The target is PCu(A)C, a copper chaperone from Rhodobacterales bacteria, and the sequence used here may be just one domain of the protein.

Target sequence: MKEKILTGALAALLTFGGLSTPVAADSQEILVDDVWARATIGVSRPAAVYFTLRNTGGDAVKLIGFETTIAKRAEAHRLKIDANGISTMEPAGEILLRPGNDLVFEPGGLHIMLMGLQEPLVEGDSIQLDLLFDDGGRMPVNVRVRGIAARGPRN

The binder is a three-helix miniprotein of 67 residues.

Starting design: DIEEIFEMIFDSLFTASLELSNEIIQIRFQRLKRSIKSSIDEGAEELLDALEAAYEDAIYYIYYKNR

Structure prediction before any mutation:
């Protein structure tokens, strides 16, 4: 069903016939899966959020920011471990998501660092995080809080 | 209690970070992980999960405080 084909841009044409909407800065078909975080003890330490994004659309988009009421700041960071086992962490900045690609946030790699938590993340709860894209799109996601020693979205 | 184990590991790593370089801490962490894998048959998986999680949080915290 082409429900996004509305009379908006073409209302002056006809009352019957095909409906089409402007395909301006409409968000790409971005799917999100496996959104999780580990529980925290208190609020004094940063937390990390993990997920997988899939761009099923035809155009690249950039993931440029994050918003949540649970923390004062949310930023993407990248953790790398070199051949000697030495970990380094750096801001990821804006991240390009090409058509047909997955972007994986997981322990040991990319994560969303939540800084200045307003309340502890409690196992079994959900929190909301908004993903912000360079096309003006805003994607709300629900983060499932897992156990303090969790290593993935389901274990 | 997994939370108690987690906090003991985190506090030990953070305390070590006050006197030792991050490189030395990471080397000691890898040695501890190997020792657990080689010495503990039952319950090692849960302990290793807590160790990895606490180490990860300690890295995030140290990075955050040092920026």
């Amino acid at each position: 069903m082409k429900e996004k084909i509305l009379t908006g841009a073409l209302a002056a044409l006809l009352t019957f016939g095909g409906l089409s909407t402007p395909v301006a800065a409409d968000s790409q078909e971005i799917l999100v899966d496996d959104v999780w975080a580990r529980a925290t003890i208190g609020v004094s330490r940063p937390a990390a959020v993990y997920f997988t994004l899939r761009n099923t659309g035809g155009d690249a988009v950039k993931l440029i920011g994050f918003e949540t009421t649970i923390a004062k700041r949310a930023e993407a960071h990248r953790l790398k471990i070199d051949a000697n086992g030495i970990s380094t962490m750096e801001p990821a900045g804006e991240i390009l998501l090409r058509p047909g690609n997955d972007l994986v946030f997981e322990p040991g790699g990319l994560h969303i660092m939540l800084m200045g938590l307003q309340e502890p993340l409690v196992e079994g709860d959900s929190i909301q995080l908004d993903l912000l894209f360079d096309d003006g799109g805003r994607m709300p996601v629900n983060v499932r809080v897992r156990g303090i020693a969790a290593r993935g979205p389901r274990n | 209690d997994i939370e108690e184990i987690f906090e003991m590991i985190f506090d030990s790593l953070f305390t070590a970070s006050l006197e030792l370089s991050n490189e030395i801490i990471q080397i000691r962490f890898q040695r501890l992980k190997r020792s657990i894998k080689s010495s503990i048959d039952e319950g090692a998986e849960e302990l290793l999960d807590a160790l990895e999680a606490a180490y990860e949080d300690a890295i995030y915290y140290i990075y955050y405080k040092n920026r």

The site spans several of the target's strands and the loops beside them. In the starting design, the binder's helix 3 lies across target residues including R38, P46, Y50, H77, M89 and M113. Helix 1 meets the target's I41, R45 and I148, while helix 2 reaches its I86 and S87.

Every structure and outcome here is a computed prediction, with no measured affinity behind it. Each trial makes one swap in the incumbent, the best design so far, and is judged against it.

## Trial 1: Y60M

What happens when Y60M puts a methionine on the binder's helix 3?

Result: Predicted affinity rises sharply, and this design becomes the incumbent. The tyrosine lay against the target's A48, M89, H111 and M113 and hydrogen-bonded to its Y50. Methionine gives up Y50 and H111 but keeps the rest and adds P46 and A47. A flexible, nonpolar chain probably fits this largely hydrophobic patch better than a rigid ring.

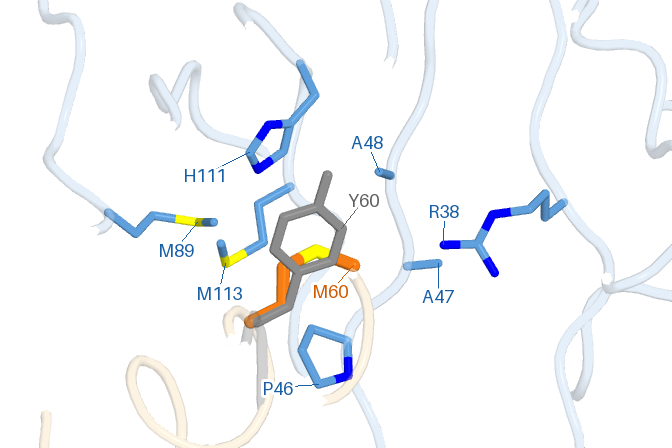
Y60M, with the old side chain in gray, the new one in orange and target residues, including P46, A48, M89 and M113, in blue. Only one of the repeated predictions is pictured each time, with dashes for its possible hydrogen bonds; the discussion ignores those that don't recur across predictions.

## Trial 2: Q26R

How does Q26R, which adds a positive charge to helix 2, fare?

Result: The prediction is about level, so Q26 stays. Both side chains hydrogen-bond to the backbone of the target's G85 and touch its I86. Arginine also rests against G85, but seems mainly to repeat the job glutamine already does.

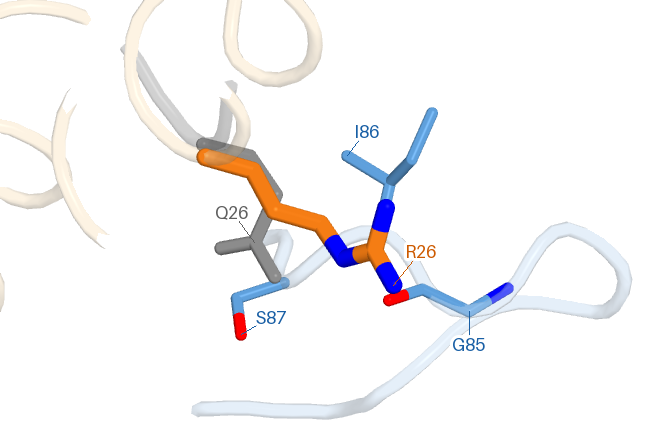
Q26R beside the target's G85, I86 and S87.

## Trial 3: Y63V

What does Y63V do near the end of helix 3?

Result: The design is predicted to bind far more weakly, and the swap is dropped. Tyrosine hydrogen-bonded to the target's H77 and covered H77, M89 and M113. Valine keeps M89 and picks up T88, but appears too short to span the original surface. Elsewhere, the binder's I2 loses the target's I148 and A149.

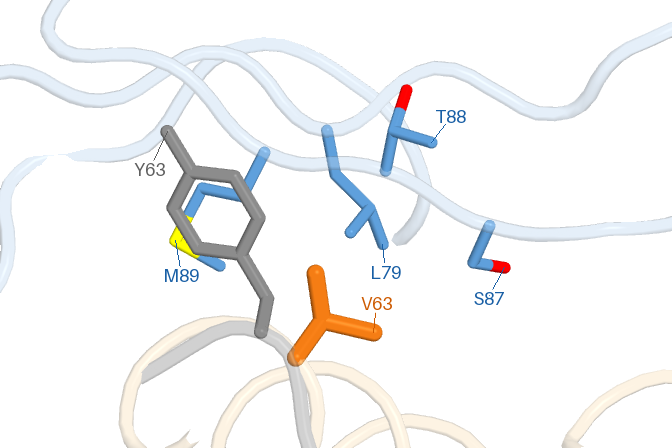
Y63V, with the old binder laid onto the new pose, near the target's L79, S87, T88 and M89.

## Trial 4: Y64I

Next door, what comes of trading a ring for a branched chain with Y64I?

Result: Predicted affinity holds steady, and Y64 is retained. Isoleucine preserves the tyrosine's contacts with the target's P46 and M115 and adds M113. Nonpolar bulk seems sufficient here, with or without a ring.

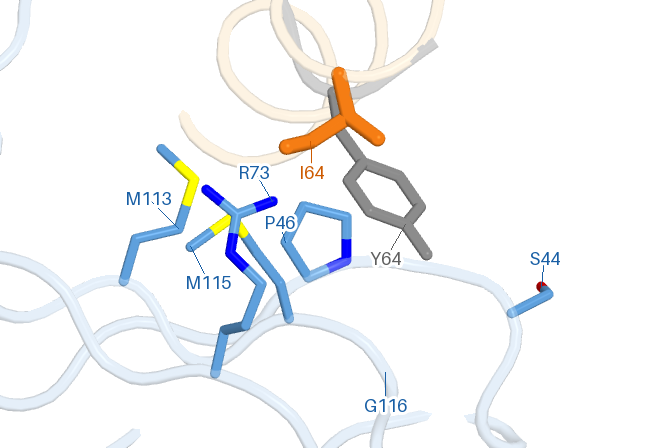
Y64I near the target's P46, M113 and M115.

## Trial 5: Y61N

How does the interface respond to Y61N, a smaller polar residue on helix 3?

Result: The variant comes out behind in the prediction and is set aside. Tyrosine leaned on the target's R45, whereas asparagine only grazes P46. The binder's E7 also loses its salt bridge to R45. Aromatic rings pair well with arginine, and asparagine probably offers too little surface to substitute.

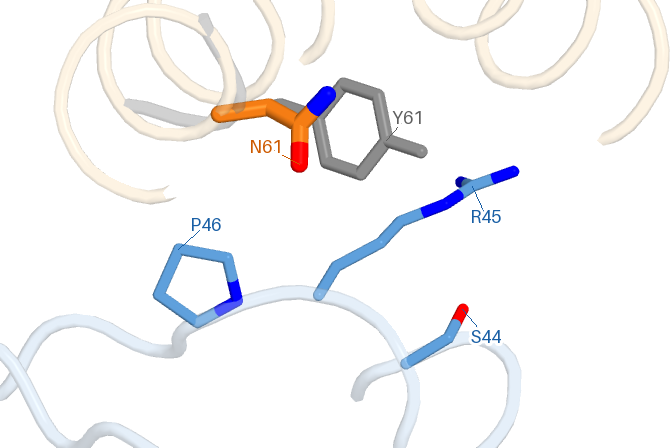
Y61N beside the target's S44, R45 and P46.

## Trial 6: F6M

On helix 1, what is the effect of F6M?

Result: Predicted affinity falls, so F6 remains. Phenylalanine sat against the target's I148, while methionine merely brushes I148 and A149. The binder's F10 gains contact with I148, but its I2 loses it. The ring may provide a firmer surface than a flexible chain can.

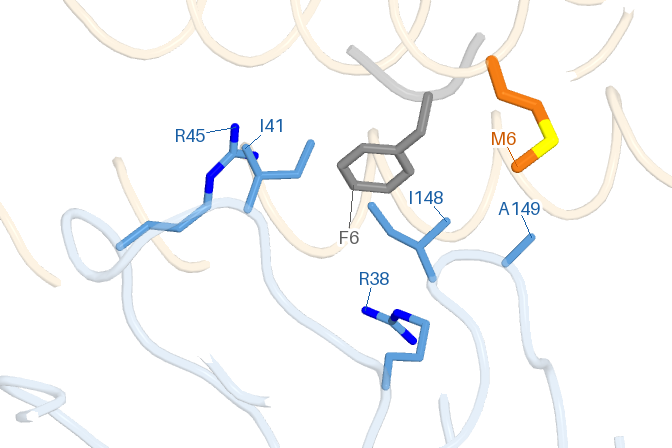
F6M with the target's I41, R45, I148 and A149.

## Trial 7: F10L

One turn along helix 1, how does F10L compare?

Result: There is no real change in the prediction, and F10 is kept. Leucine makes only glancing contact with the target's R45, where phenylalanine rested. R45 trades its salt bridge with the binder's E7 for one with D57, which leaves the target's R38. Either this ring contributes little or the rearrangement compensates.

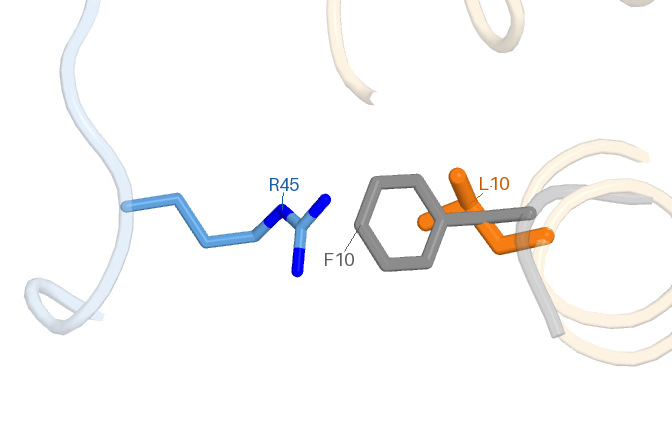
F10L next to the target's R45.

## Trial 8: Y61F

What follows when Y61F removes the tyrosine's hydroxyl?

Result: The design is predicted to bind about as tightly, leaving the incumbent in place. Phenylalanine lies against the target's R45 just as tyrosine did. Taken with Y61N, this suggests that the ring does the work and the hydroxyl is dispensable.

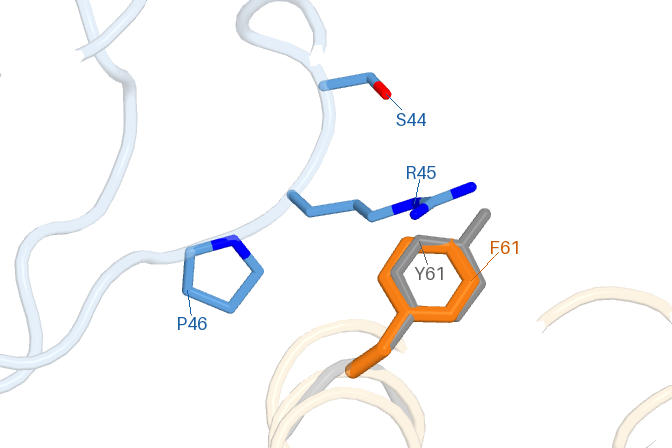
Y61F alongside the target's S44, R45 and P46.

## Trial 9: Y63W

How does Y63W, a larger ring on helix 3, perform?

Result: It comes out ahead in the prediction and becomes the incumbent, carrying both M60 and W63. Tryptophan forgoes the hydrogen bond to the target's H77, yet still covers H77, M89 and M113 and extends to P91. The binder's I59 also gains the target's L79. Alongside the valine result, this suggests that broad coverage matters more here than the hydrogen bond.

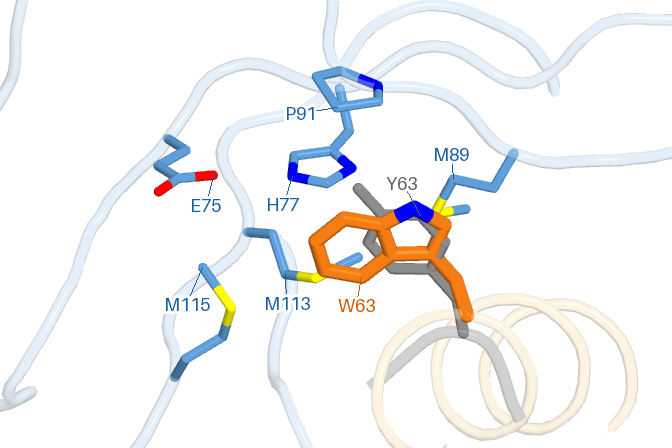
Y63W among the target's H77, M89, P91 and M113.

## Trial 10: S12A

What does S12A, a small change in helix 1, do?

Result: Predicted affinity drops, and S12 stays. Neither serine nor alanine makes lasting contact with the target, so direct interactions do not explain this. The binder's N22, Q26 and I59 lose contacts with the target's T88, G85 and L79, respectively, perhaps reflecting a shift in how the helices sit.

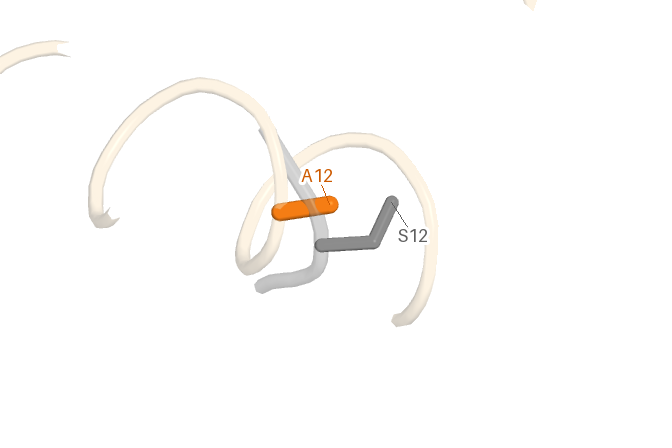
S12A, with no target residue close enough to be drawn.

## Trial 11: D57Q

What happens when D57Q removes a negative charge from helix 3?

Result: The prediction hardly moves, so D57 is retained. Aspartate formed a salt bridge with the target's R38. Glutamine instead lies along R45 and hydrogen-bonds to the backbone of P46, plausibly an even exchange.

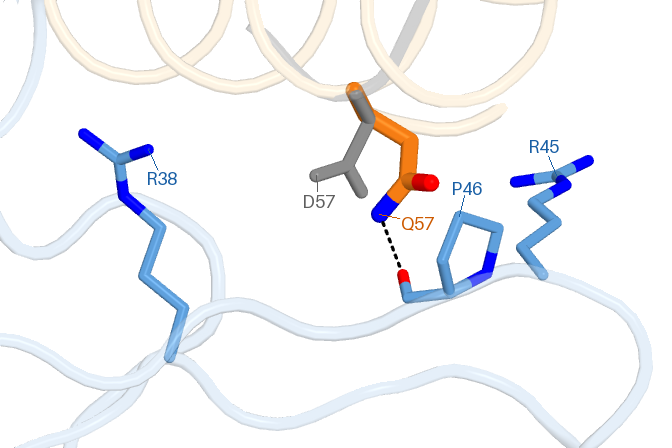
D57Q with the target's R38, R45 and P46.

## Trial 12: F6H

Back on helix 1, how does the imidazole ring of F6H do?

Result: This design is predicted to bind more weakly and is not kept. Histidine still touches the target's I148, as phenylalanine did, but the binder's I2 loses that contact and helix 2 loses links to the target's G85 and T88. A smaller, more polar ring is probably a poorer partner for isoleucine.

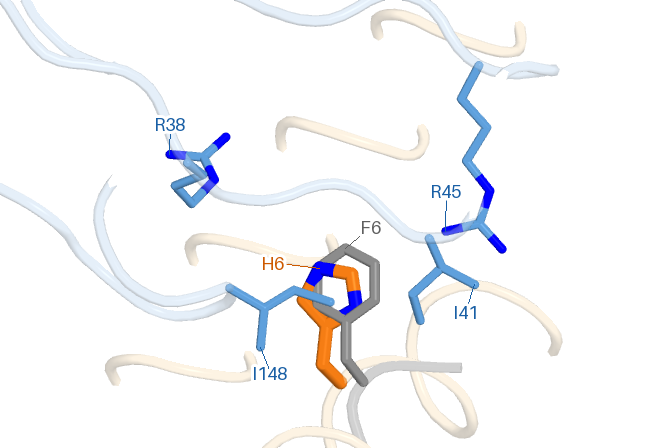
F6H near the target's R38, I41, R45 and I148.

## Trial 13: E3N

What comes of E3N, near the start of helix 1?

Result: Predicted affinity is essentially unchanged, and E3 remains. Glutamate touched the target's I148, while asparagine just skims I41 and I148. The charge had no salt bridge to lose, which may explain the tolerance.

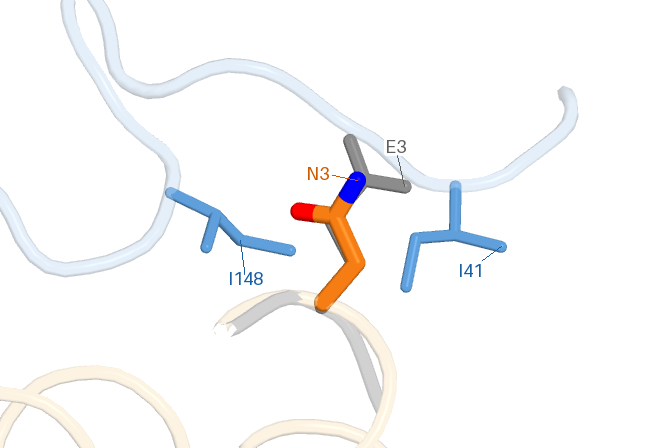
E3N beside the target's I41 and I148.

## Trial 14: A53Y

How does A53Y, which adds a ring to helix 3, turn out?

Result: Predicted affinity falls steeply, so A53 stays. Alanine sat against the target's R38. Tyrosine keeps that contact and reaches I148, but the binder's I2 and E3 both lose I148, and I2 loses A149 too. The bulky ring likely crowds the start of helix 1 off its footing.

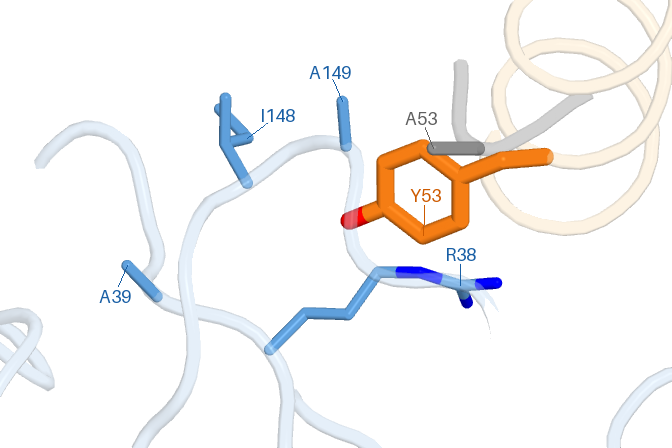
A53Y with the target's R38, A39, I148 and A149.

## Trial 15: E56D

What is the effect of shortening an acidic side chain on helix 3 with E56D?

Result: The designs come out about even in the prediction, and E56 is kept. Glutamate made a salt bridge with the target's R38, hydrogen-bonded to Y50 and touched P107. Aspartate only brushes R38, P107 and G108, so those close interactions appear not to be essential.

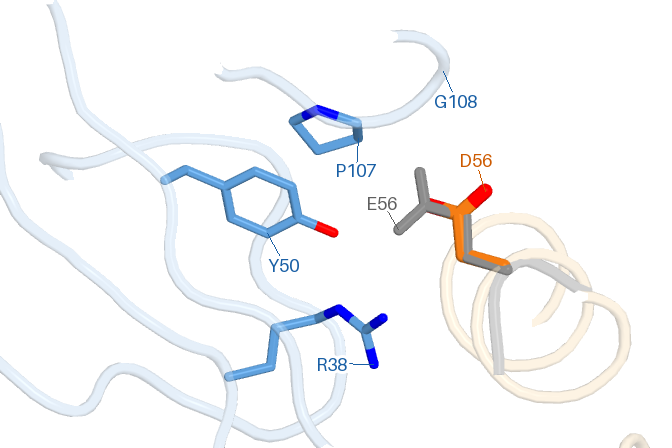
E56D near the target's R38, Y50, P107 and G108.

## Trial 16: E56V

And what about a nonpolar residue there, with E56V?

Result: The variant falls behind in the prediction and is discarded. Valine also loses the salt bridge and hydrogen bond, making only faint contact with the target's R38, Y50 and G108. Since aspartate was tolerated, the cost may come from removing negative charge near R38, though valine's poor fit in helices could contribute.

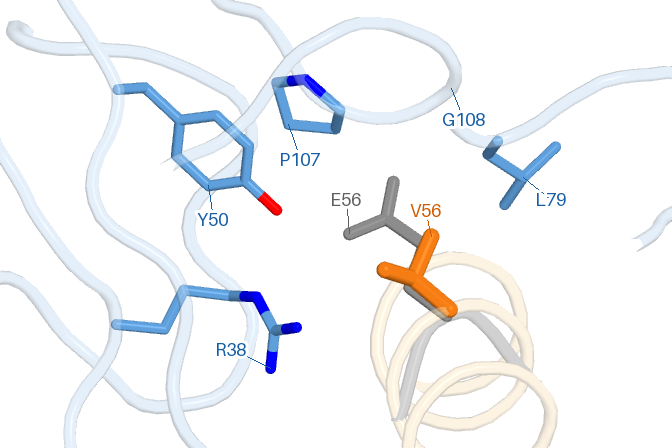
E56V near the target's R38, Y50, L79, P107 and G108.

## Trial 17: F6R

How does F6R, a positive charge on helix 1, fare?

Result: Predicted affinity falls, and the incumbent stands. Arginine keeps phenylalanine's contact with the target's I148 and adds a hydrogen bond to its backbone, but brings a like charge close to the target's R45. Repulsion may play a part, though the methionine and histidine results suggest that losing the nonpolar ring is costly in itself.

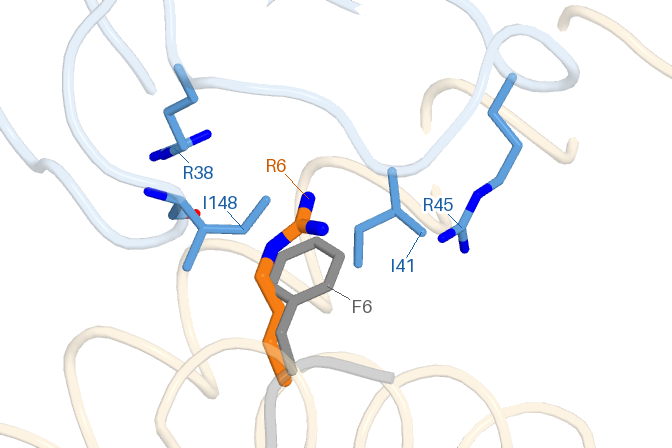
F6R among the target's R38, I41, R45 and I148.

## What this target wants

The best design overall carries Y60M and Y63W. It is predicted to bind far more tightly than the starting design, and its interface is modelled with confidence.

Final design: DIEEIFEMIFDSLFTASLELSNEIIQIRFQRLKRSIKSSIDEGAEELLDALEAAYEDAIMYIWYKNR

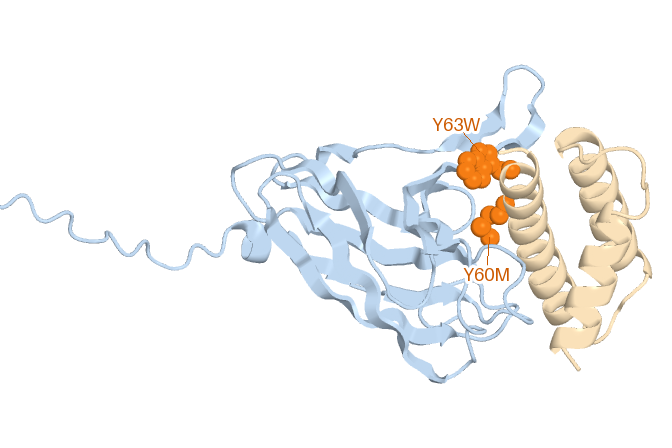
The final complex, with the target in pale blue, the binder in pale orange and the side chains that differ from the start as orange spheres.

The predictions favor an interface centered on the binder's helix 3. Position 60 does best with flexible, nonpolar methionine against the target's P46, A47, A48, M89 and M113. Position 63 favors a broad aromatic ring across H77, M89, P91 and M113. Binder position 61 wants a ring beside the target's R45, position 56 an acid near R38, and position 53 a small side chain. On helix 1, phenylalanine against the target's I148 beats every alternative tried at position 6. Binder positions 3, 10, 26, 57 and 64 each tolerate the substitution tested.

The predictions argue against shrinking 61 or 63, adding bulk at 53, making 56 nonpolar or replacing F6, including with a positive charge near the target's R45. They also favor keeping the binder's S12, even though it makes no lasting contact with the target.